# Reshaping a minibinder against CarD

The target is CarD from Bacillota, a transcription factor that binds RNA polymerase. Its site consists mostly of β-strands, offering exposed backbone and nonpolar and aromatic side chains, with charged residues nearby.

Target sequence, possibly a single domain: MFNIGDKICYPMHGVGVVEAIKEQQVLGETARYYVLRFIIGKMTAMVPVNNAEQVGLRHVIPREECERVVKYMSQPSCQESENWNQRYRENLEKLRNGDVYGVADVVKCLNKRESDRGLSAGERKMLATARQVLLAELAASSGEDPQKYMNLVGA

Starting 68-residue binder: QNLHDFILQGQYRPGDPEAMRRAFERNAAYLGPDADDLRERWRKAKTPEEREEILLEAMARAIAKQLQ

A model of the two together, with the target as the first chain:
């Protein structure tokens, strides 16, 4: 369970801070919701407490892990499926799961493909999302200006 | 179950009255007549704080409907 003030990674959307935990009566039942304020873009999101795991909410990685992710990004990209449809589905699933190394894999693989062959419109949107999510988490974890990580994510 | 649609139902931009109105209309449209009480409260609301609370109720109902 998250507390007010926690920095939370929200898959595909970036990093939010828990601004409030609110109760609402819905069809005679009480439900609790996190109110998240995104650090970039200033959007607010409402997520049921009971569905936070299903949505994939997690704490932003600790600063020590940020350094390991930076090192991981510098390593050669890993293998990916040769089938375009399978590759796209696998990358989308990594983003939906929200694991930082999964997101990093999507960035690494699509950066290489962009350089080698170019991307479809769907892949370009996916890369833009992955870059922004990874950038937000690295900046939030380290406390550094996001600009520090721009070259690392290929932006 | 489409997590992307679920997330969209639960997003809004505070401090922007037009964005909040659009978020309310999106959620109210999804709810249909089940949002009629909220539409009346929205029409009568006099402050942004009141409108935000109504929006949060609409979002909660829409999310609950989507999870059924």
């Amino acid at each position: 369970m998250f507390n007010i003030g926690d920095k939370i990674c929200y898959p595909m959307h970036g990093v939010g801070v828990v601004e409030a935990i609110k109760e609402q009566q819905v069809l005679g039942e009480t439900a609790r919701y996190y109110v998240l304020r995104f650090i970039i873009g200033k959007m607010t999101a409402m997520v049921p407490v009971n569905n936070a795991e299903q949505v994939g909410l997690r704490h932003v990685i600790p600063r020590e892990e940020c350094e390991r992710v930076v090192k991981y990004m510098s390593q050669p990209s890993c293998q990916e499926s040769e089938n375009w449809n399978q590759r796209y589905r696998e990358n989308l699933e990594k983003l939906r799961n929200g694991d930082v190394y999964g997101v990093a894999d999507v960035v690494k693989c699509l950066n290489k493909r962009e350089s080698d062959r170019g991307l479809s419109a769907g892949e370009r949107k996916m890369l833009a999302t992955a870059r922004q999510v990874l950038l937000a988490e690295l900046a939030a974890s380290s406390g550094e200006d996001p600009q520090k990580y721009m070259n690392l994510v290929g932006a | 179950q489409n997590l992307h649609d679920f997330i969209l139902q639960g997003q809004y931009r505070p401090g922007d009255p037009e964005a909040m109105r659009r978020a309310f209309e999106r959620n109210a449209a999804y709810l249909g007549p089940d949002a009629d009480d909220l539409r009346e409260r929205w029409r009568k609301a006099k402050t942004p704080e009141e409108r935000e609370e109504i929006l949060l109720e609409a979002m909660a109902r829409a999310i609950a409907k989507q999870l059924q």

The binder meets this surface with helix 1, the loop after it, and helix 4. The complexes are models, so every structure and binding outcome here is computed, not measured. Each variant carries replacements in the binder and is compared with the parent sequence, the best design so far.

## Q11I and M59L

Problem: The binder's loop residue Gln11 rests on target Met43, and Met59 in helix 4 on target Met46. What happens when both become branched and nonpolar?

Solution: The pair is predicted to be damaging and is dropped. Ile11 reaches target His13, Met43, Thr44 and Ala45, and Leu59 keeps its partner, but binder Gly10 loses its backbone hydrogen bond with target Met46. Neither replacement can be blamed individually.

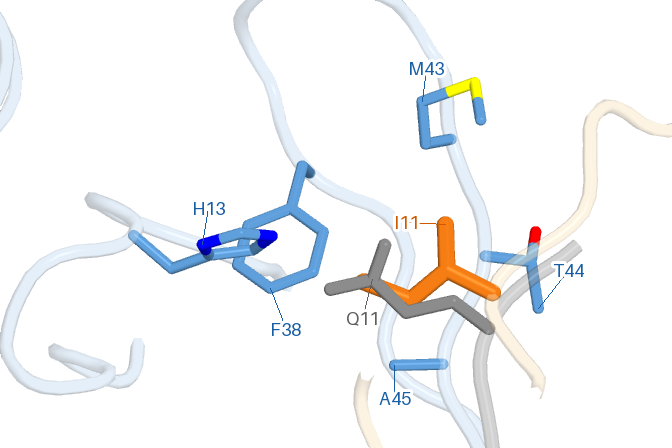
Q11I beside target His13, Met43 and Ala45, with the old side chain gray, the new one orange and target residues blue. The close-ups each come from a single predicted structure, whose polar contacts are dashed; the text counts only contacts that most of the models share.

## I63Q

Problem: Ile63 in binder helix 4 lies against target Tyr33 and Pro48. How does polar glutamine fare there?

Solution: It is far inferior by the score, and isoleucine stays. No reliable binding arrangement emerges. An amide is probably costly to bury against these rings without hydrogen-bond partners.

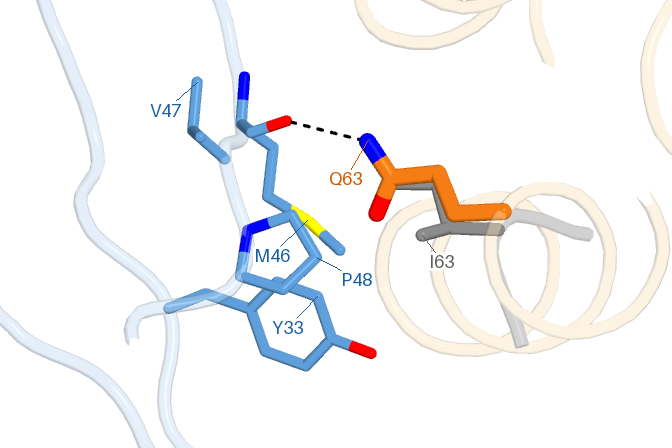
I63Q with target Tyr33, Met46 and Pro48.

## A64I

Problem: Ala64 in binder helix 4 touches target Val26. What does a larger nonpolar side chain do?

Solution: The replacement is predicted to be damaging and is not kept. Ile64 still touches only target Val26, while helix 1 contacts rearrange. The extra bulk may nudge the binder without finding a new partner.

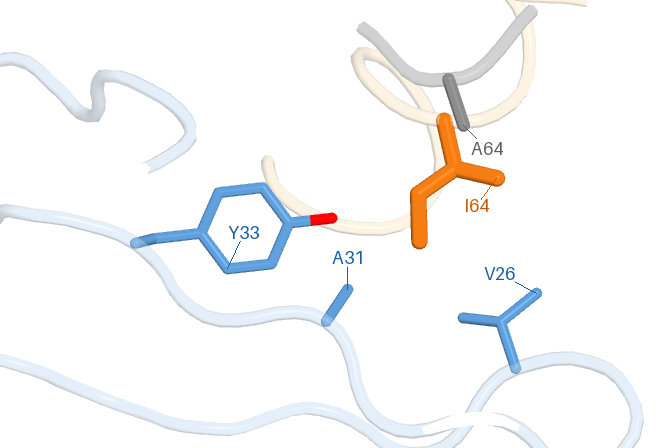
A64I with target Val26, Ala31 and Tyr33.

## Y12H

Problem: The binder's loop residue Tyr12 leans on target Thr44, and their backbones hydrogen-bond. What follows from a smaller, more polar ring?

Solution: Histidine is predicted to be severely damaging, so tyrosine remains. The model gives no trustworthy placement of the binder. The larger ring may help hold the loop against the target strand.

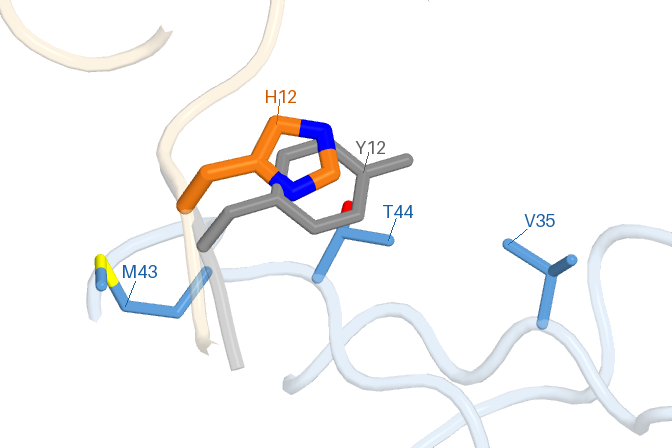
Y12H with target Val35, Met43 and Thr44.

## P14N and L56F

Problem: Pro14 in the binder's loop contacts target Thr44, and Leu56 in helix 4 contacts target Lys22 and Met46. How do asparagine and phenylalanine compare?

Solution: This variant is superior by the score and becomes the parent sequence. Asn14 hydrogen-bonds to target Arg37 and pairs backbones with target Lys42, which proline, lacking an amide hydrogen, is poorly equipped to do. Phe56 adds target Val35. Either replacement could be responsible on this evidence. Binder Gly10 loses its backbone bond here too, so that loss alone does not decide an outcome.

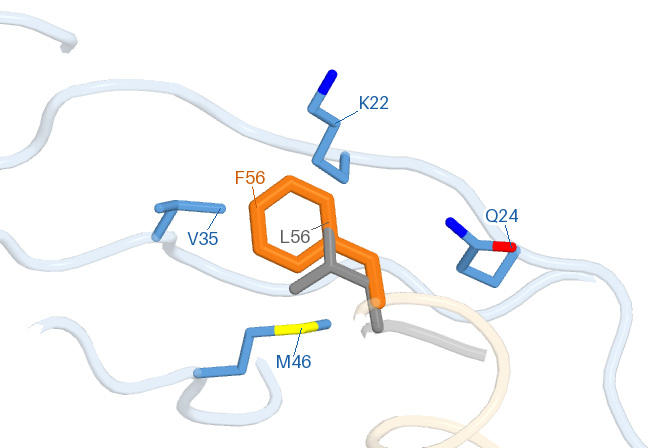
L56F with target Lys22, Val35 and Met46.

## I7V and L67I

Problem: Ile7 in binder helix 1 meets target Tyr10 and Val47, and Leu67 in helix 4 meets target Asn51. What if one is shortened and the other branches differently?

Solution: The result is inferior by the score and is set aside. Val7 retains target Tyr10 but loses Val47, and Ile67 only grazes target Pro48 and Asn51. Looser packing at either position is a plausible cause.

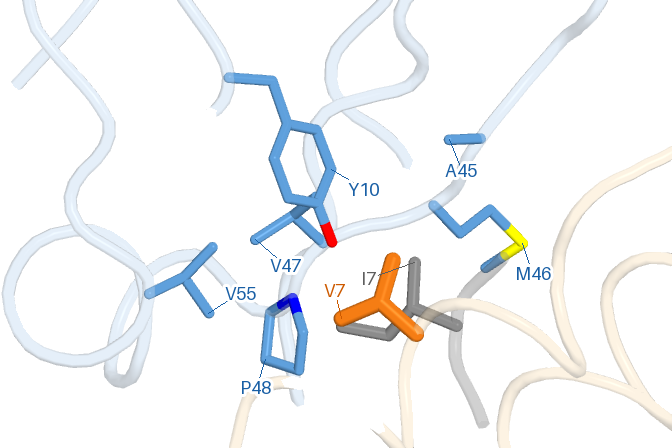
I7V with target Tyr10, Val47 and Val55.

## R13D

Problem: In the parent sequence, loop residue Arg13 just brushes target Gly41, Lys42 and Met43. Does reversing its charge matter?

Solution: The replacement is predicted to be tolerated, with no clear gain, and is not adopted. Asp13 settles against target Lys42 without a salt bridge. Charge here appears to matter little.

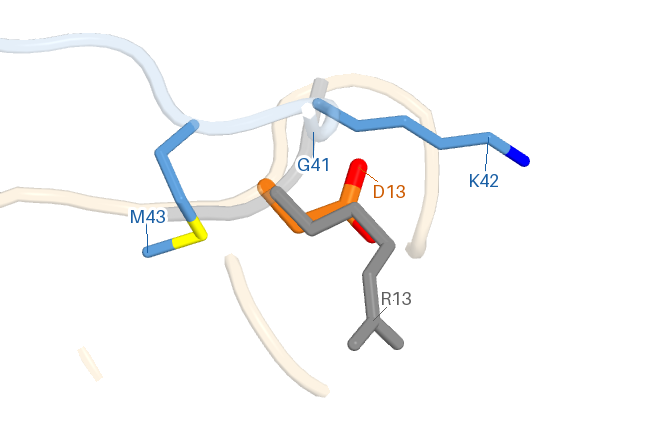
R13D with target Gly41, Lys42 and Met43.

## F56L

Problem: Phe56 in binder helix 4 covers target Lys22, Val35 and Met46. What does returning to leucine do?

Solution: The return is predicted to be advantageous and is carried forward. Leu56 keeps target Lys22 and Met46 and gives up Val35, so the contacts do not explain the gain; leucine may simply fit more easily. The new parent sequence differs from the start only by P14N, which isolates that replacement as the source of the earlier improvement.

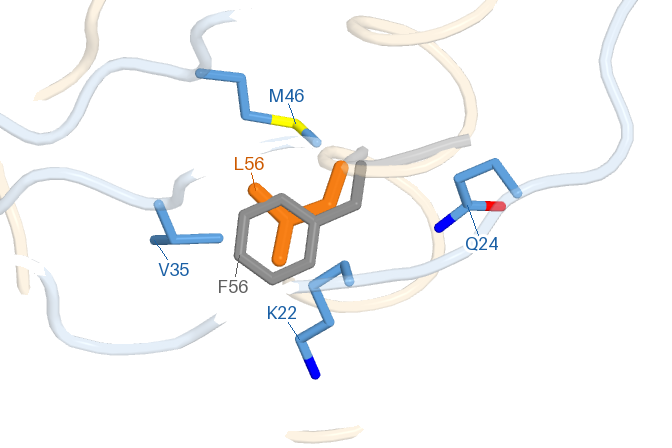
F56L with target Lys22, Val35 and Met46.

## L3Y and Y12H

Problem: Leu3 in binder helix 1 touches target Asn51 and Val55, while loop residue Tyr12 pairs with target Thr44. How do tyrosine at 3 and histidine at 12 behave together?

Solution: They are far inferior by the score and are discarded. Tyr3 keeps only target Val55, and His12 touches target Thr44 without the backbone bond. Y12H is the likely culprit given its effect alone, though L3Y may contribute.

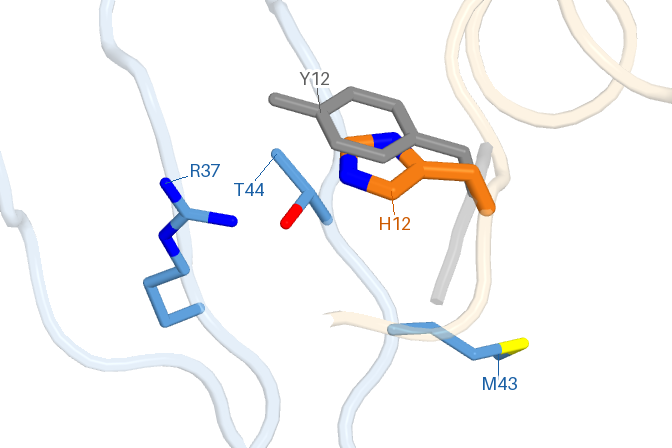
Y12H with target Arg37, Met43 and Thr44.

## Q11P

Problem: Gln11 in the binder's loop now hydrogen-bonds to target His13 and lies on Met43 and Ala45. What is the effect of a rigid proline?

Solution: Proline is predicted to be highly damaging, and the parent sequence stands. The binder shifts, Pro11 meets target Lys42, and binder Leu3 leaves its partners. Proline probably restricts the loop to a shape that suits this site poorly.

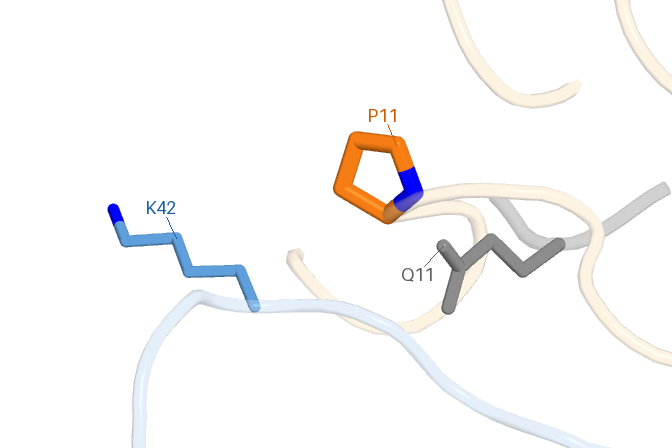
Q11P with target Lys42, the old binder overlaid on the new pose.

## E53W and L67V

Problem: In binder helix 4, Glu53 forms a salt bridge with target Lys22, and Leu67 touches target Asn51. What comes of a large aromatic at 53 and a shorter side chain at 67?

Solution: By the score this variant is far inferior, and it is dropped. Trp53 spreads over target Lys22, Gln24, Tyr33 and Met46, Val67 has no lasting partner, and the binder moves. Tryptophan's bulk may displace the helix, but its effect cannot be separated from valine's.

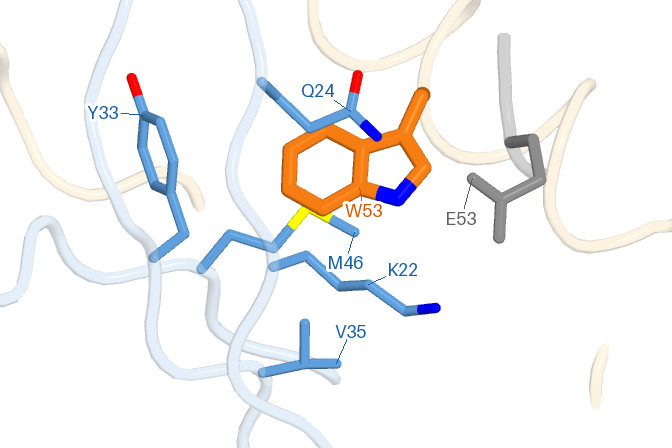
E53W with target Lys22, Gln24, Tyr33 and Met46.

## E53S and I63L

Problem: Along binder helix 4, Glu53 pairs with the charge of target Lys22, and Ile63 sits among target Tyr33, Met46 and Pro48. How do serine and leucine perform?

Solution: The combination is predicted to be damaging and is not retained. Ser53 makes no consistent contact, whereas Leu63 keeps the same neighbors. The missing salt bridge is the likelier cause, although leucine's shape could matter.

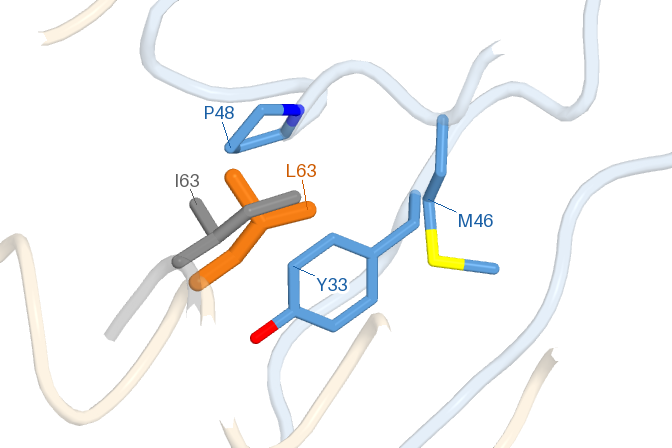
I63L with target Tyr33, Met46 and Pro48.

## R13L and E52N

Problem: Arg13 in the binder's loop rests on target Met43, and Glu52 in helix 4 forms a salt bridge with target Arg37. What if both lose their charge?

Solution: The variant is inferior by the score, leaving the parent sequence unchanged. The binder repositions, with Leu13 on target Met46 and Asn52 lacking a stable partner. Losing the salt bridge may be responsible, or leucine may draw the loop elsewhere.

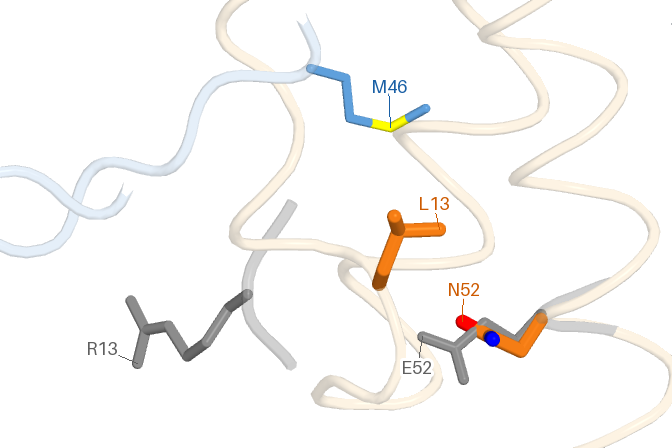
The R13L and E52N variant near target Met46, the old binder overlaid on the new pose.

## L56F and E57A

Problem: In binder helix 4, Leu56 contacts target Lys22 and Met46, and Glu57 contacts target Gln24. What happens when the first grows and the second shrinks?

Solution: The prediction is that the pair is damaging, and neither is kept. Phe56 touches only target Met46, and Ala57 scarcely reaches target Gln24. This agrees with the earlier preference for leucine at 56, though alanine's share is unknown.

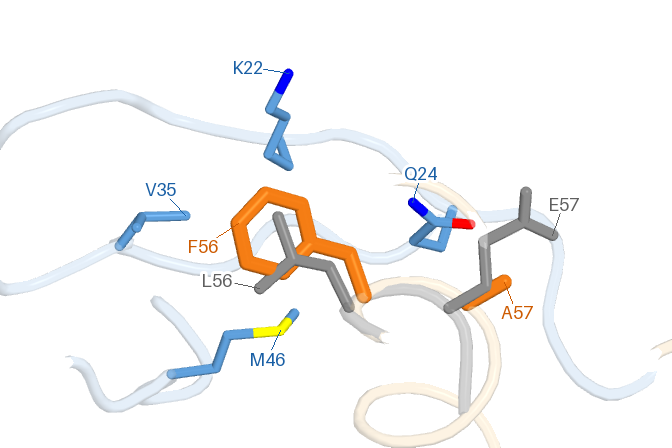
L56F and E57A with target Lys22, Gln24 and Met46.

## L8Y and Y12H

Problem: Leu8 in binder helix 1 lies against target Tyr10 and His13, and loop residue Tyr12 pairs with target Thr44. What results from tyrosine at 8 with histidine at 12?

Solution: These replacements are predicted to be strongly damaging and are rejected. Tyr8 meets target His13, Phe38 and Met43, while His12 hydrogen-bonds to target Glu19 and, through its backbone, to Lys42 and Thr44. The new contacts do not explain the result, but every variant carrying Y12H fares badly.

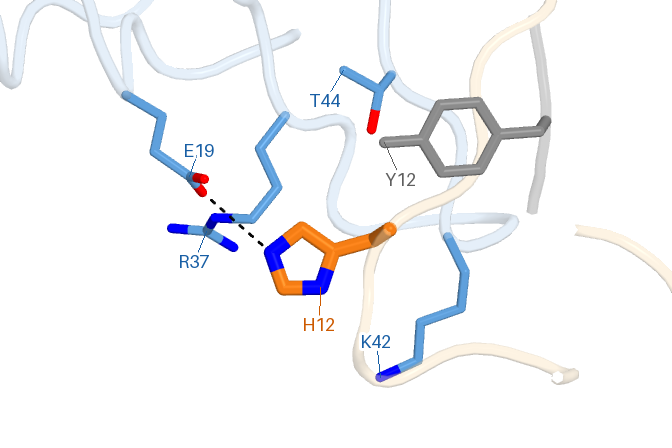
Y12H with target Glu19, Arg37, Lys42 and Thr44, the old binder overlaid on the new pose.

## E57Q

Problem: Glu57 in binder helix 4 touches target Gln24. How does a neutral amide of similar size compare?

Solution: It is about level by the score, so glutamate stays. Gln57 makes only glancing contact with target Gln24, suggesting that neither the charge nor this contact contributes much.

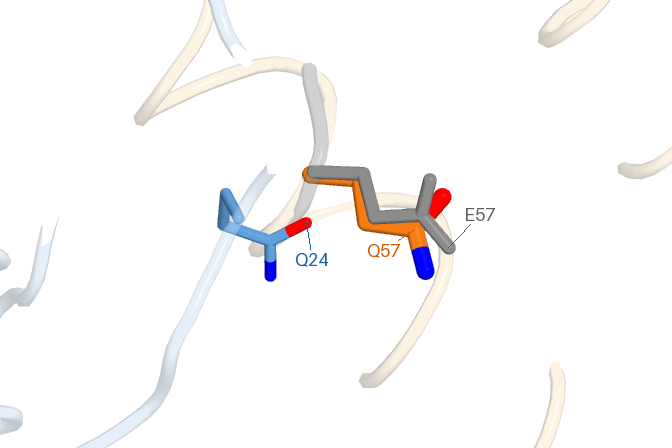
E57Q with target Gln24.

## Q11M

Problem: The binder's loop residue Gln11 hydrogen-bonds to target His13 and contacts Met43 and Ala45. What does a flexible nonpolar side chain do here?

Solution: Methionine is predicted to be tolerated, but it does not displace the parent sequence. Met11 nestles among target His13, Phe38, Met43, Thr44 and Ala45. Broader packing may offset the lost hydrogen bond, while an unbranched chain lets the loop keep its shape.

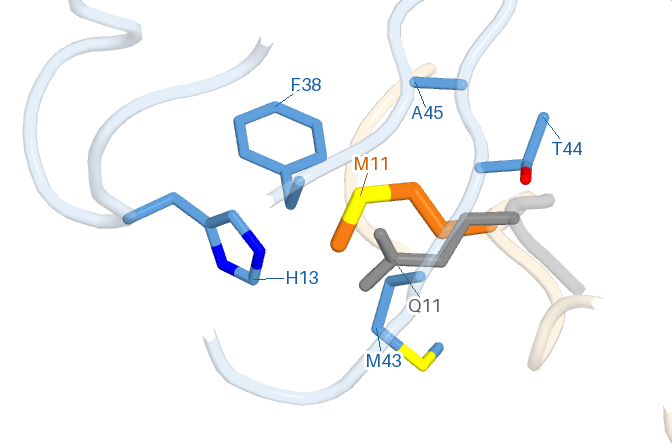
Q11M with target His13, Phe38, Met43, Thr44 and Ala45.

## The resulting design

The best design overall carries the single replacement P14N. It is far superior to the start by the score, and its interface is modeled with confidence.

Final sequence: QNLHDFILQGQYRNGDPEAMRRAFERNAAYLGPDADDLRERWRKAKTPEEREEILLEAMARAIAKQLQ

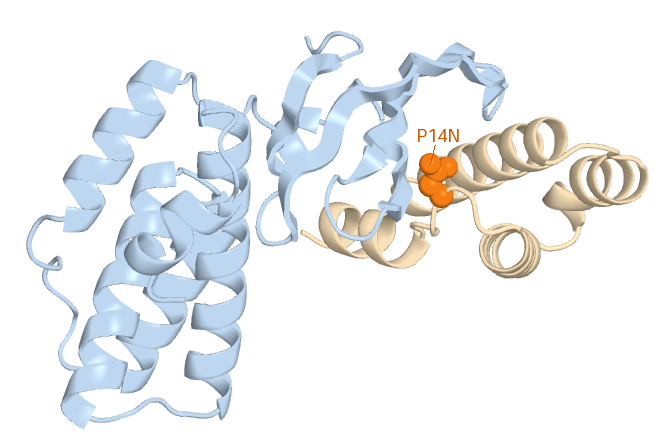
The whole final complex, with the target pale blue, the binder pale orange and the P14N side chain as orange spheres.

## What CarD wants from a binder

The predictions favor a binder loop that pairs with the target's strand backbone: Tyr12 with target Thr44, and Asn14 with target Lys42 while also bonding to Arg37. Binder position 11 accepts a flexible, unbranched glutamine or methionine.

They also favor moderately sized nonpolar side chains on the helices: Leu56 on target Lys22 and Met46, Ile63 on target Tyr33, Met46 and Pro48, and a small Ala64 beside target Val26. Paired replacements suggest, less firmly, keeping binder Ile7 and Leu67, along with acidic Glu52 and Glu53 opposite target Arg37 and Lys22. Charge at binder positions 13 and 57 seems dispensable.

In the binder, the predictions argue against proline at 11 or 14, histidine at 12, glutamine at 63, and extra bulk at 56 or 64. On this surface, a side chain that touches more of the target does not necessarily improve predicted binding.